Student: A tyrosine lies among acidic residues at the centre of this helical site. The target is a hemerythrin-like domain-containing protein from a Rhodospirillaceae bacterium.

Target sequence: MDWRKEYSVGVDQFDIDHKTIFDMISRLEAASTNLSSPELQEELFETLMEYTDDHFEREEQFMREVGYAGLVEHHGLHAEVDEELHRLYRKFRDGDEGIARDVVEFLREWWFVHILQVDMAYNPTK

Starting minibinder: MSEREADAEFKREFRRLMRRARDELAELGGDPDELLEANSFFTRLFVYLKRQRRRLSLEERIEILREAFRDYIRRFKASRQ

Predicted starting complex, target first:
């Protein structure tokens, strides 16, 4: 689990979401590394996608409620990663090798940048 | 009811239950690791039941999901004694 206190965006619900997402990424990595069944890896991948989608919806609703001016741009970033996740999921289901590793590497970097450089901006207490 | 409509309704019920569970677990004093574990468990259960739509009706899947949420909260509350 790679979540750290400096990743806090100042909203408890979203800090827990980010921590949950990092844990889901780590579970997918472990399943891939341990050569767990394709069925388990697919379940973990889909679980990660479903939770991420739910998190984005709740985060964007929060941005609407507080009147964050950057909402449209922020939604665009969420839509881009969602599109990439679906692309990788289709390749995984097609049996392409190394997709779980590719997803883990991609999402760790993406979330690191997104939290520290983008999500920090919507908290009105700053 | 179309497959798309049933999937949408199942997802709406899941999200409603998750909202309620997040509130209840936090009110019961759940720490971040405990809340993370609950989030993971319920989301995995949702995905599992979503994949059972050929074996289980929408109503059966919703009932299983509701019962699992109630049971989880009950066990969590009991662990606080």
């Amino acid at each position: 689990m790679d979540w750290r206190k400096e990743y806090s965006v100042g909203v408890d619900q979203f800090d827990i979401d980010h921590k949950t997402i990092f844990d889901m990424i780590s579970r997918l990595e472990a399943a891939s590394t341990n050569l767990s069944s394709p069925e388990l890896q697919e379940e973990l991948f889909e679980t990660l996608m479903e939770y991420t989608d739910d998190h984005f919806e709740r985060e964007e609703q929060f941005m609407r409620e507080v009147g964050y001016a950057g909402l449209v741009e922020h939604h665009g970033l969420h839509a881009e990663v969602d599109e990439e996740l679906h692309r990788l999921y289709r390749k995984f289901r097609d049996g392409d090798e190394g997709i779980a590793r590719d997803v883990v590497e991609f999402l760790r970097e993406w979330w690191f940048v997104h939290i520290l450089q983008v999500d920090m901006a919507y908290n009105p207490t700053k | 009811m179309s497959e798309r409509e049933a999937d949408a309704e199942f997802k709406r019920e899941f999200r409603r239950l998750m909202r309620r569970a997040r509130d209840e677990l936090a009110e019961l004093g759940g720490d971040p690791d405990e809340l993370l574990e609950a989030n993971s468990f319920f989301t995995r259960l949702f995905v599992y039941l979503k994949r059972q739509r050929r074996r289980l009706s929408l109503e059966e899947r919703i009932e299983i999901l509701r019962e699992a949420f109630r049971d989880y909260i009950r066990r969590f509350k009991a662990s606080r004694q």

Tutor: That is target Y51. Every structure and binding effect here, however plausible, is computed rather than measured. Each step changes binder residues in the running best.

Student: Binder K50 forms salt bridges with target E46 and E50, while R51 bridges to E42 and E46 and hydrogen-bonds to Y89. Do K50→N and R51→Q improve affinity?

Tutor: No, predicted affinity drops sharply, and no reliable pose emerges. Neutral amides probably cannot replace positive charge against these glutamates.

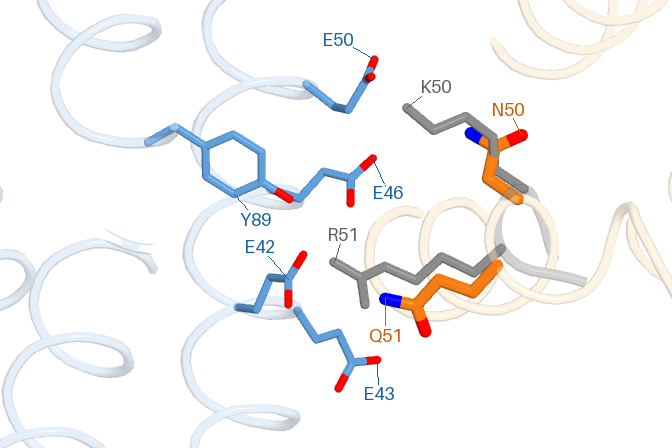
K50→N and R51→Q, overlaid on the earlier pose near target E42, E46, E50 and Y89, with old side chains gray, new ones orange and target residues blue. Dashes in these pictures mark polar contacts in a single prediction; the text follows the consensus of the predictions, so the two can differ.

Student: K11 pairs with target E50 and D53, and R15 with D53, D54 and E57. With K11→N and R15→Y, would binding get stronger?

Tutor: No, it is predicted to weaken greatly, with no convincing placement. This acidic stretch seems to need positive partners too.

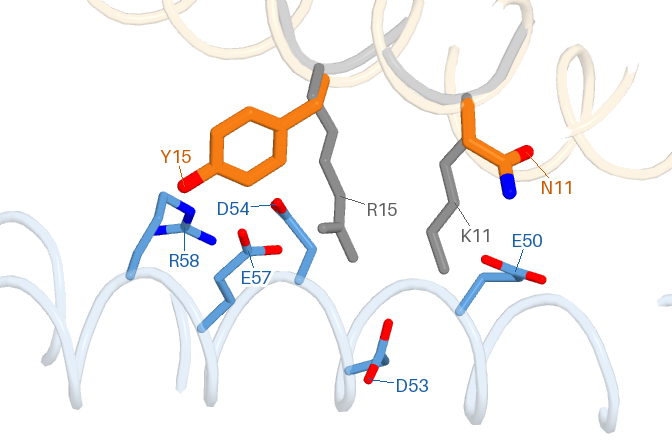
K11→N and R15→Y, overlaid on the earlier pose near target E50, D53, D54 and E57.

Student: R44 pairs with target E43 and rests on L44 and T47, near the like-charged R27. Which way does affinity move with R44→S plus R15→M, at that acid-facing arginine?

Tutor: Steeply downward in the prediction, and the pose is again uncertain. Losing either arginine's salt bridging could be responsible.

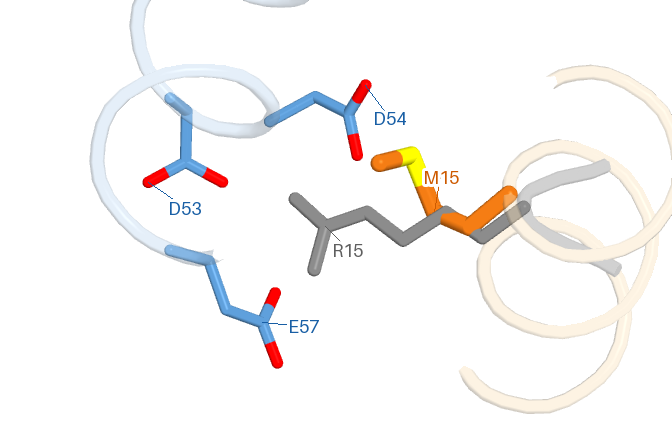
R15→M, overlaid on the earlier pose near target D53, D54 and E57.

Student: A26 has no lasting contact, and S40 only grazes target T20, M24 and R27. Might A26→K with S40→I bind more poorly?

Tutor: No, it should bind better, and becomes the running best. I40 packs against target D23, M24 and R27, while K26 just brushes D12. The larger, nonpolar isoleucine plausibly fills space that serine leaves empty, though neither change is isolated.

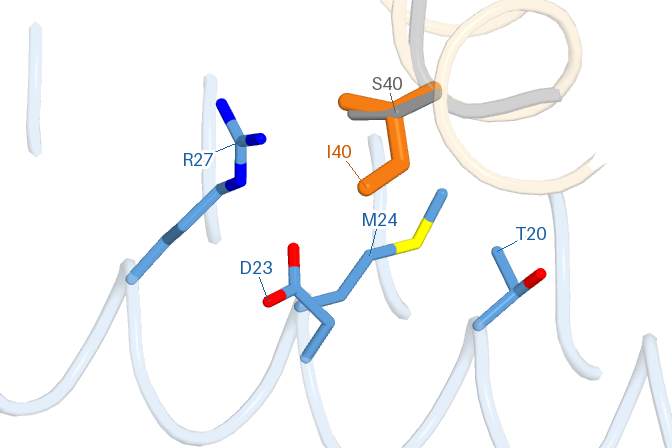
S40→I beside target T20, D23, M24 and R27.

Student: D7 makes no steady contact, while R22 pairs with target D54 but lies near R58. Do D7→R and R22→Y improve affinity?

Tutor: Yes, predicted affinity improves, and both carry forward. Y22 lies against target Q13 and hydrogen-bonds to its backbone; R7 finds no partner. Binder M18 now meets target Y51 and K26 pairs with D12, although R15 loses its bridge to E57. Relieving repulsion from R58 may help.

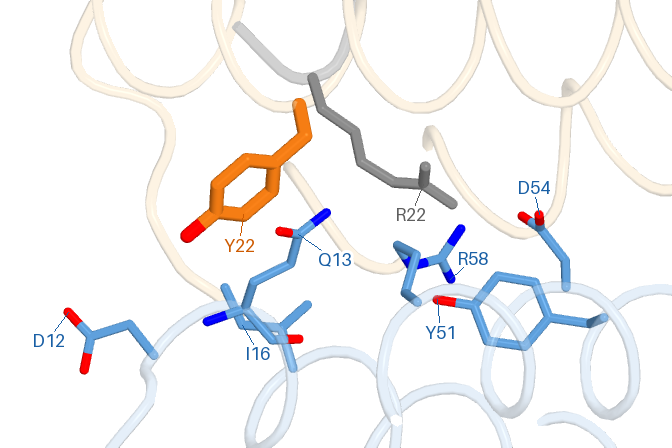
R22→Y among target D12, Q13, I16, Y51, D54 and R58.

Student: So Y22 holds target Q13, and R44 still touches E43 and T47. Would Y22→R with R44→A strengthen binding?

Tutor: No, it is expected to weaken instead. R22 loses the backbone hydrogen bond and approaches target R58, while A44 hardly reaches T47. The M18 and K26 contacts disappear too. Renewed repulsion and the lost E43 bridge are both plausible causes.

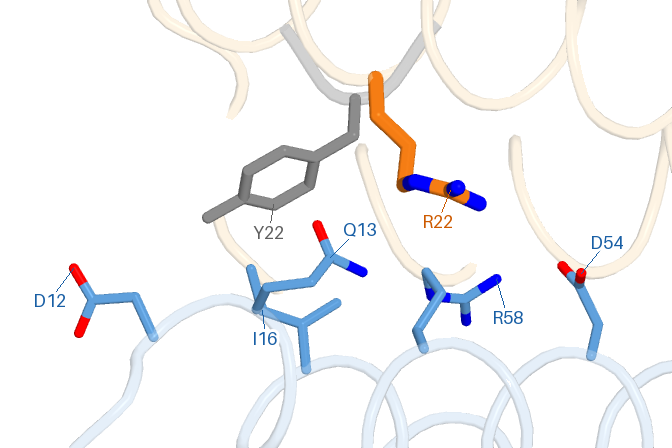
Y22→R among target D12, Q13, I16, D54 and R58.

Student: M18 rests on target Y51, and L35 on I16. Where does affinity go with M18→A and L35→W?

Tutor: Downward, by prediction. A18 loses Y51, W35 still meets only I16, and K26 releases target D12. Alanine is probably too short to cover the tyrosine, though the bulky tryptophan may share the blame.

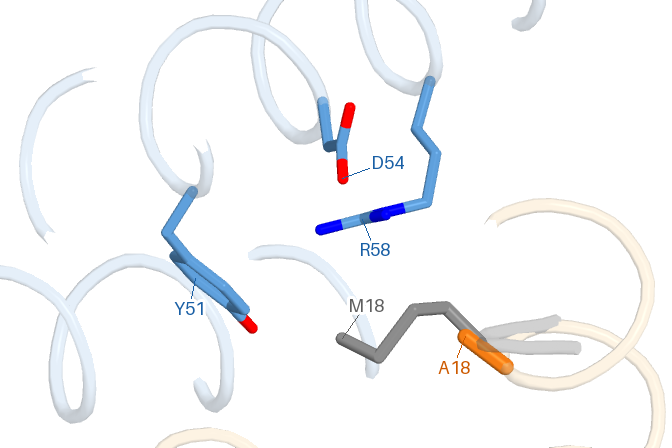
M18→A near target Y51, D54 and R58.

Student: R15 now bridges to target D53 and D54, and R51 to E42 and E46. Might R15→N with R51→Y bind more poorly?

Tutor: Yes, much poorer binding is expected. Neither replacement keeps a stable contact, and the binder shifts. The arginines likely anchor separate helices to the acidic surface.

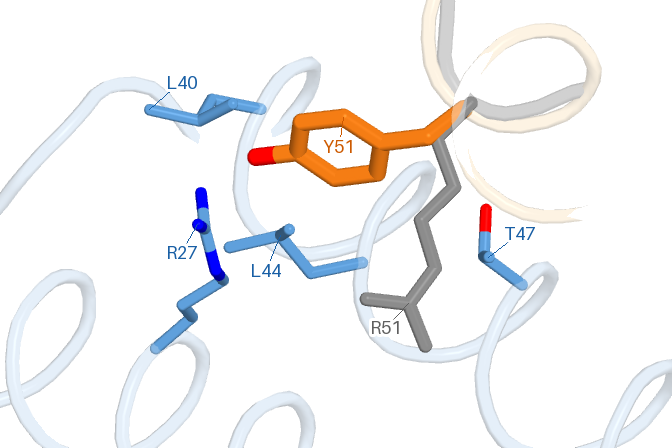
R51→Y near target R27, L40, L44 and T47, with the old binder overlaid on the new pose.

Student: With M18 on target Y51 and R44 on E43 and T47, do M18→I and R44→M improve affinity?

Tutor: No, computed affinity falls a long way. I18 still touches Y51 and M44 still touches T47, but the E43 salt bridge is gone. That loss may matter, yet the contacts don't explain so large a fall.

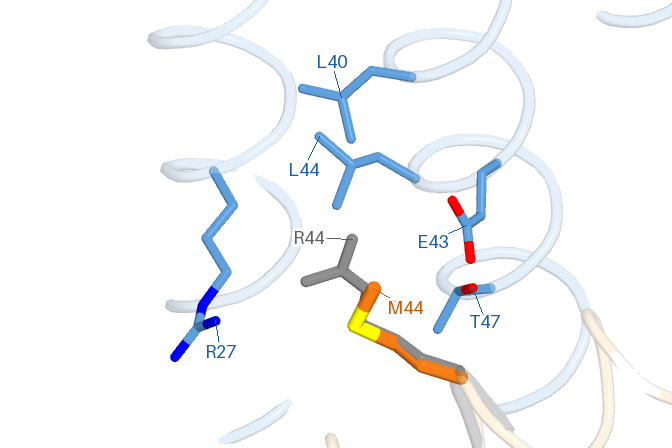
R44→M among target R27, L40, E43, L44 and T47.

Student: R19 only skims target R58, whereas R51 grips E42 and E46. Would R19→Y with R51→A strengthen binding?

Tutor: No, the prediction is weaker binding. Y19 has no steady partner, and A51 meets target L40 in a shifted pose. Binder R7 picks up E43 and E46, but K11 and R15 lose salt bridges. R51 may help hold the whole binder in position.

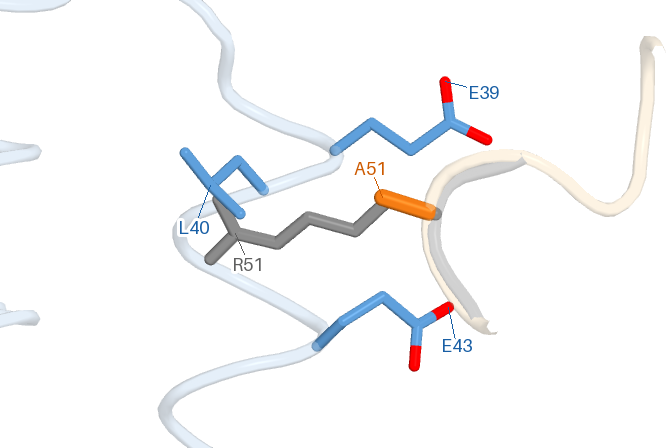
R51→A near target E39, L40 and E43, with the old binder overlaid on the new pose.

Student: L36 lies against target K19, T20 and D23, and K50 pairs with E46 and E50. Which way do L36→V and K50→E move affinity?

Tutor: Nowhere much; predicted affinity stays put, and the running best stands. V36 keeps the same neighbours, while binder E50 loses the lysine's bridges. Tolerating a charge reversal suggests that K50 is dispensable, and that R51→Q matters more than K50→N in the first step.

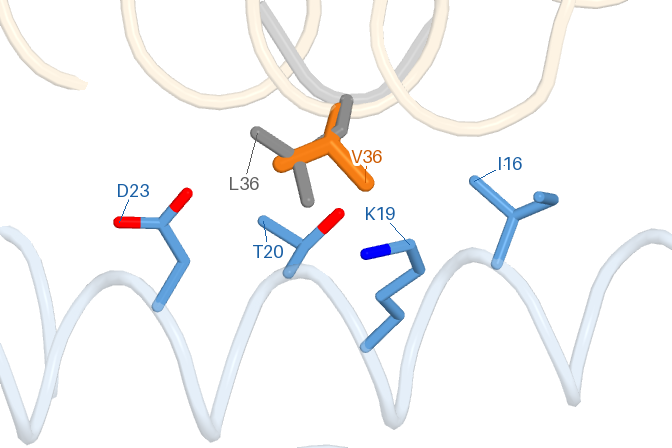
L36→V beside target I16, K19, T20 and D23.

Student: I40 covers target D23, M24 and R27, and K50 retains its glutamate partners. Might I40→S with K50→R bind more poorly?

Tutor: Yes, far poorer binding is expected. R50 preserves the salt bridges, but S40 scarcely reaches the target. Lost isoleucine packing is the likelier cause.

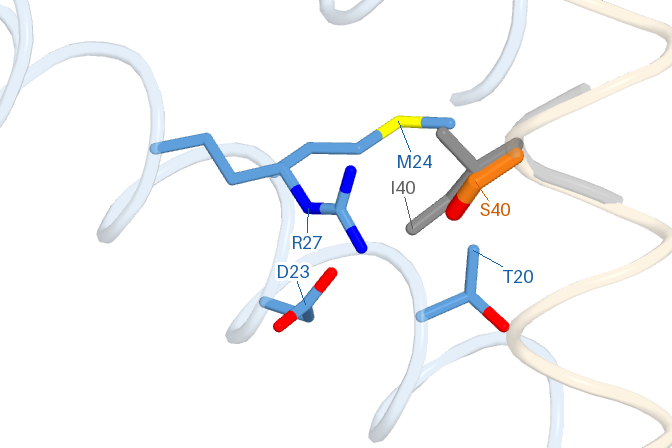
I40→S beside target T20, D23, M24 and R27.

Student: F14 rests on target D54, and L36 on K19, T20 and D23. Do F14→W and L36→A improve affinity?

Tutor: Yes, modelled affinity improves, making this the running best. W14 spans target E50 and D54, while A36 keeps K19 and T20. Binder R15 regains its E57 bridge, and Y22 reaches target I16. The broader ring may cover more surface, or alanine may ease the fit; their effects aren't separated.

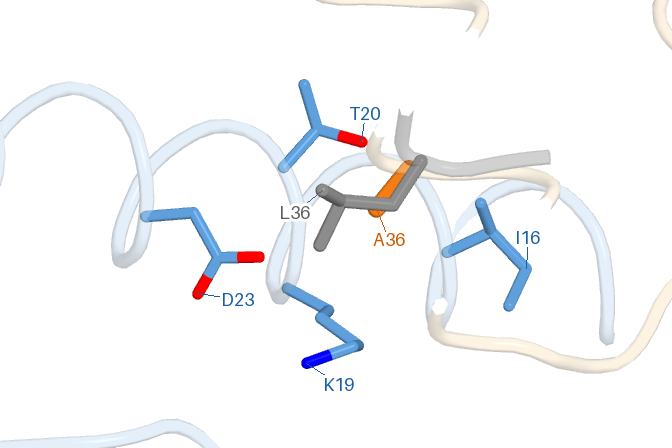
L36→A beside target I16, K19, T20 and D23.

Student: A36 touches target K19 and T20, and R51 engages E42, E43, E46 and Y89. Would A36→F with R51→F strengthen binding?

Tutor: No, it should weaken considerably. The binder shifts: F36 retains only K19, F51 lands on target E39 and L40, and W14 loses its contacts. Phenylalanine offers neither arginine's charge nor its hydrogen bonds, which probably unseats that end.

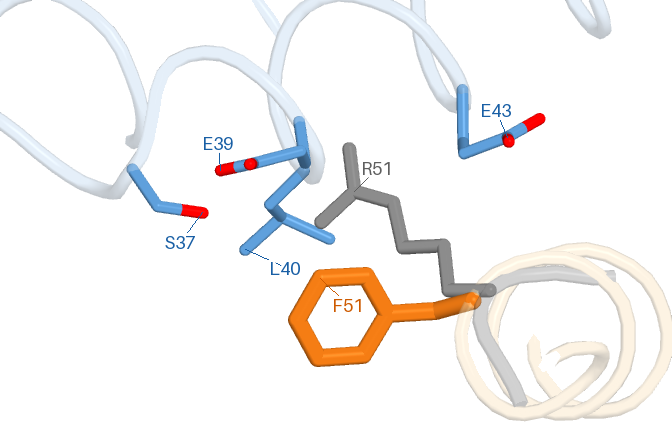
R51→F near target S37, E39, L40 and E43, with the old binder overlaid on the new pose.

Student: L35 touches target I16, and K50 bridges to E46 and E50. Where does affinity go with L35→A and K50→R?

Tutor: It stays about level in the prediction, so neither is kept. A35 still reaches I16 and R50 keeps the bridges, though binder K26 and P32 lose contacts. Arginine's apparent harmlessness here further implicates I40→S in the earlier drop.

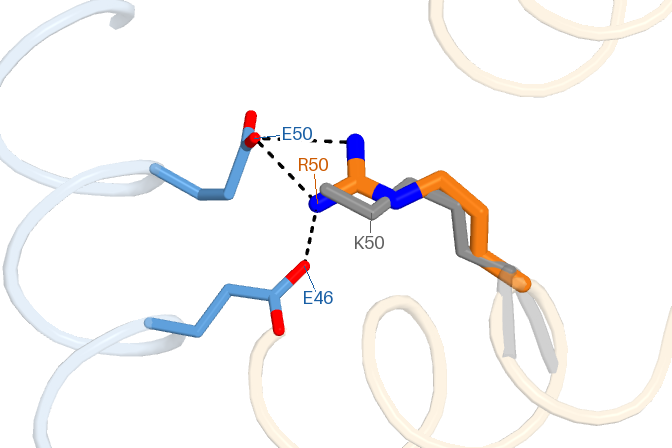
K50→R beside target E46 and E50.

Student: E37 just grazes target R27, and R51 still holds E42, E46 and Y89. Might E37→Y with R51→G bind more poorly?

Tutor: Yes, much poorer binding is predicted. Y37 makes no lasting contact, and G51 merely brushes target E43. Glycine removes the arginine's interactions and may also loosen the helix.

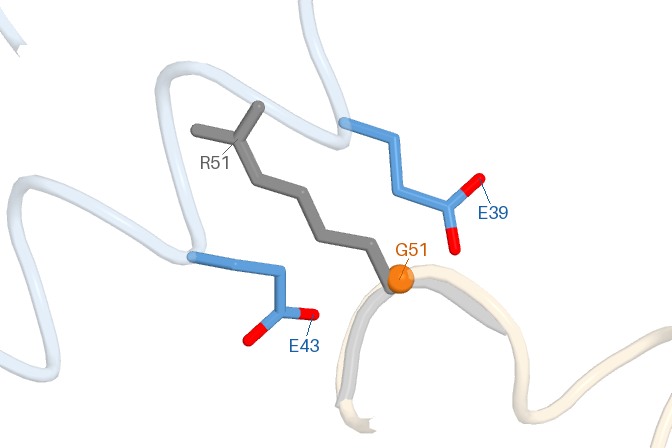
R51→G near target E39 and E43, with the old binder overlaid on the new pose.

Student: Which design is best overall?

Tutor: The one carrying D7→R, F14→W, R22→Y, A26→K, L36→A and S40→I. It is predicted to bind far better than the start, with a confidently modelled interface.

Final sequence: MSEREARAEFKREWRRLMRRAYDELKELGGDPDELAEANIFFTRLFVYLKRQRRRLSLEERIEILREAFRDYIRRFKASRQ

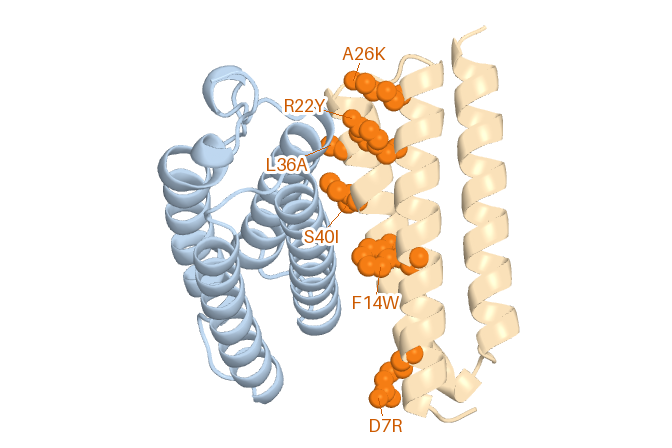
The final complex, with the target pale blue, the binder pale orange and side chains that differ from the start as orange spheres.

Student: What does this target want from a binder?

Tutor: The predictions favor positive charge along its acidic face: binder R51 against target E42 and E46, R15 with K11 against the stretch from E50 to E57, and probably R44 against E43. Every variant replacing R15, R44 or R51 fares worse, although each carries another change.

They also favor nonpolar packing, most clearly binder I40 over target M24, with M18 on target Y51. The best design adds aromatic rings, W14 over target E50 and D54 and Y22 by Q13, and keeps N39 hydrogen-bonded to target T20 and Y51. Binder positions 35 and 36 accept small side chains, and position 50 appears tolerant despite its salt bridges.

The predictions argue against neutralizing the anchoring arginines, shrinking binder position 40 to serine and, less certainly, placing positive charge beside target R58.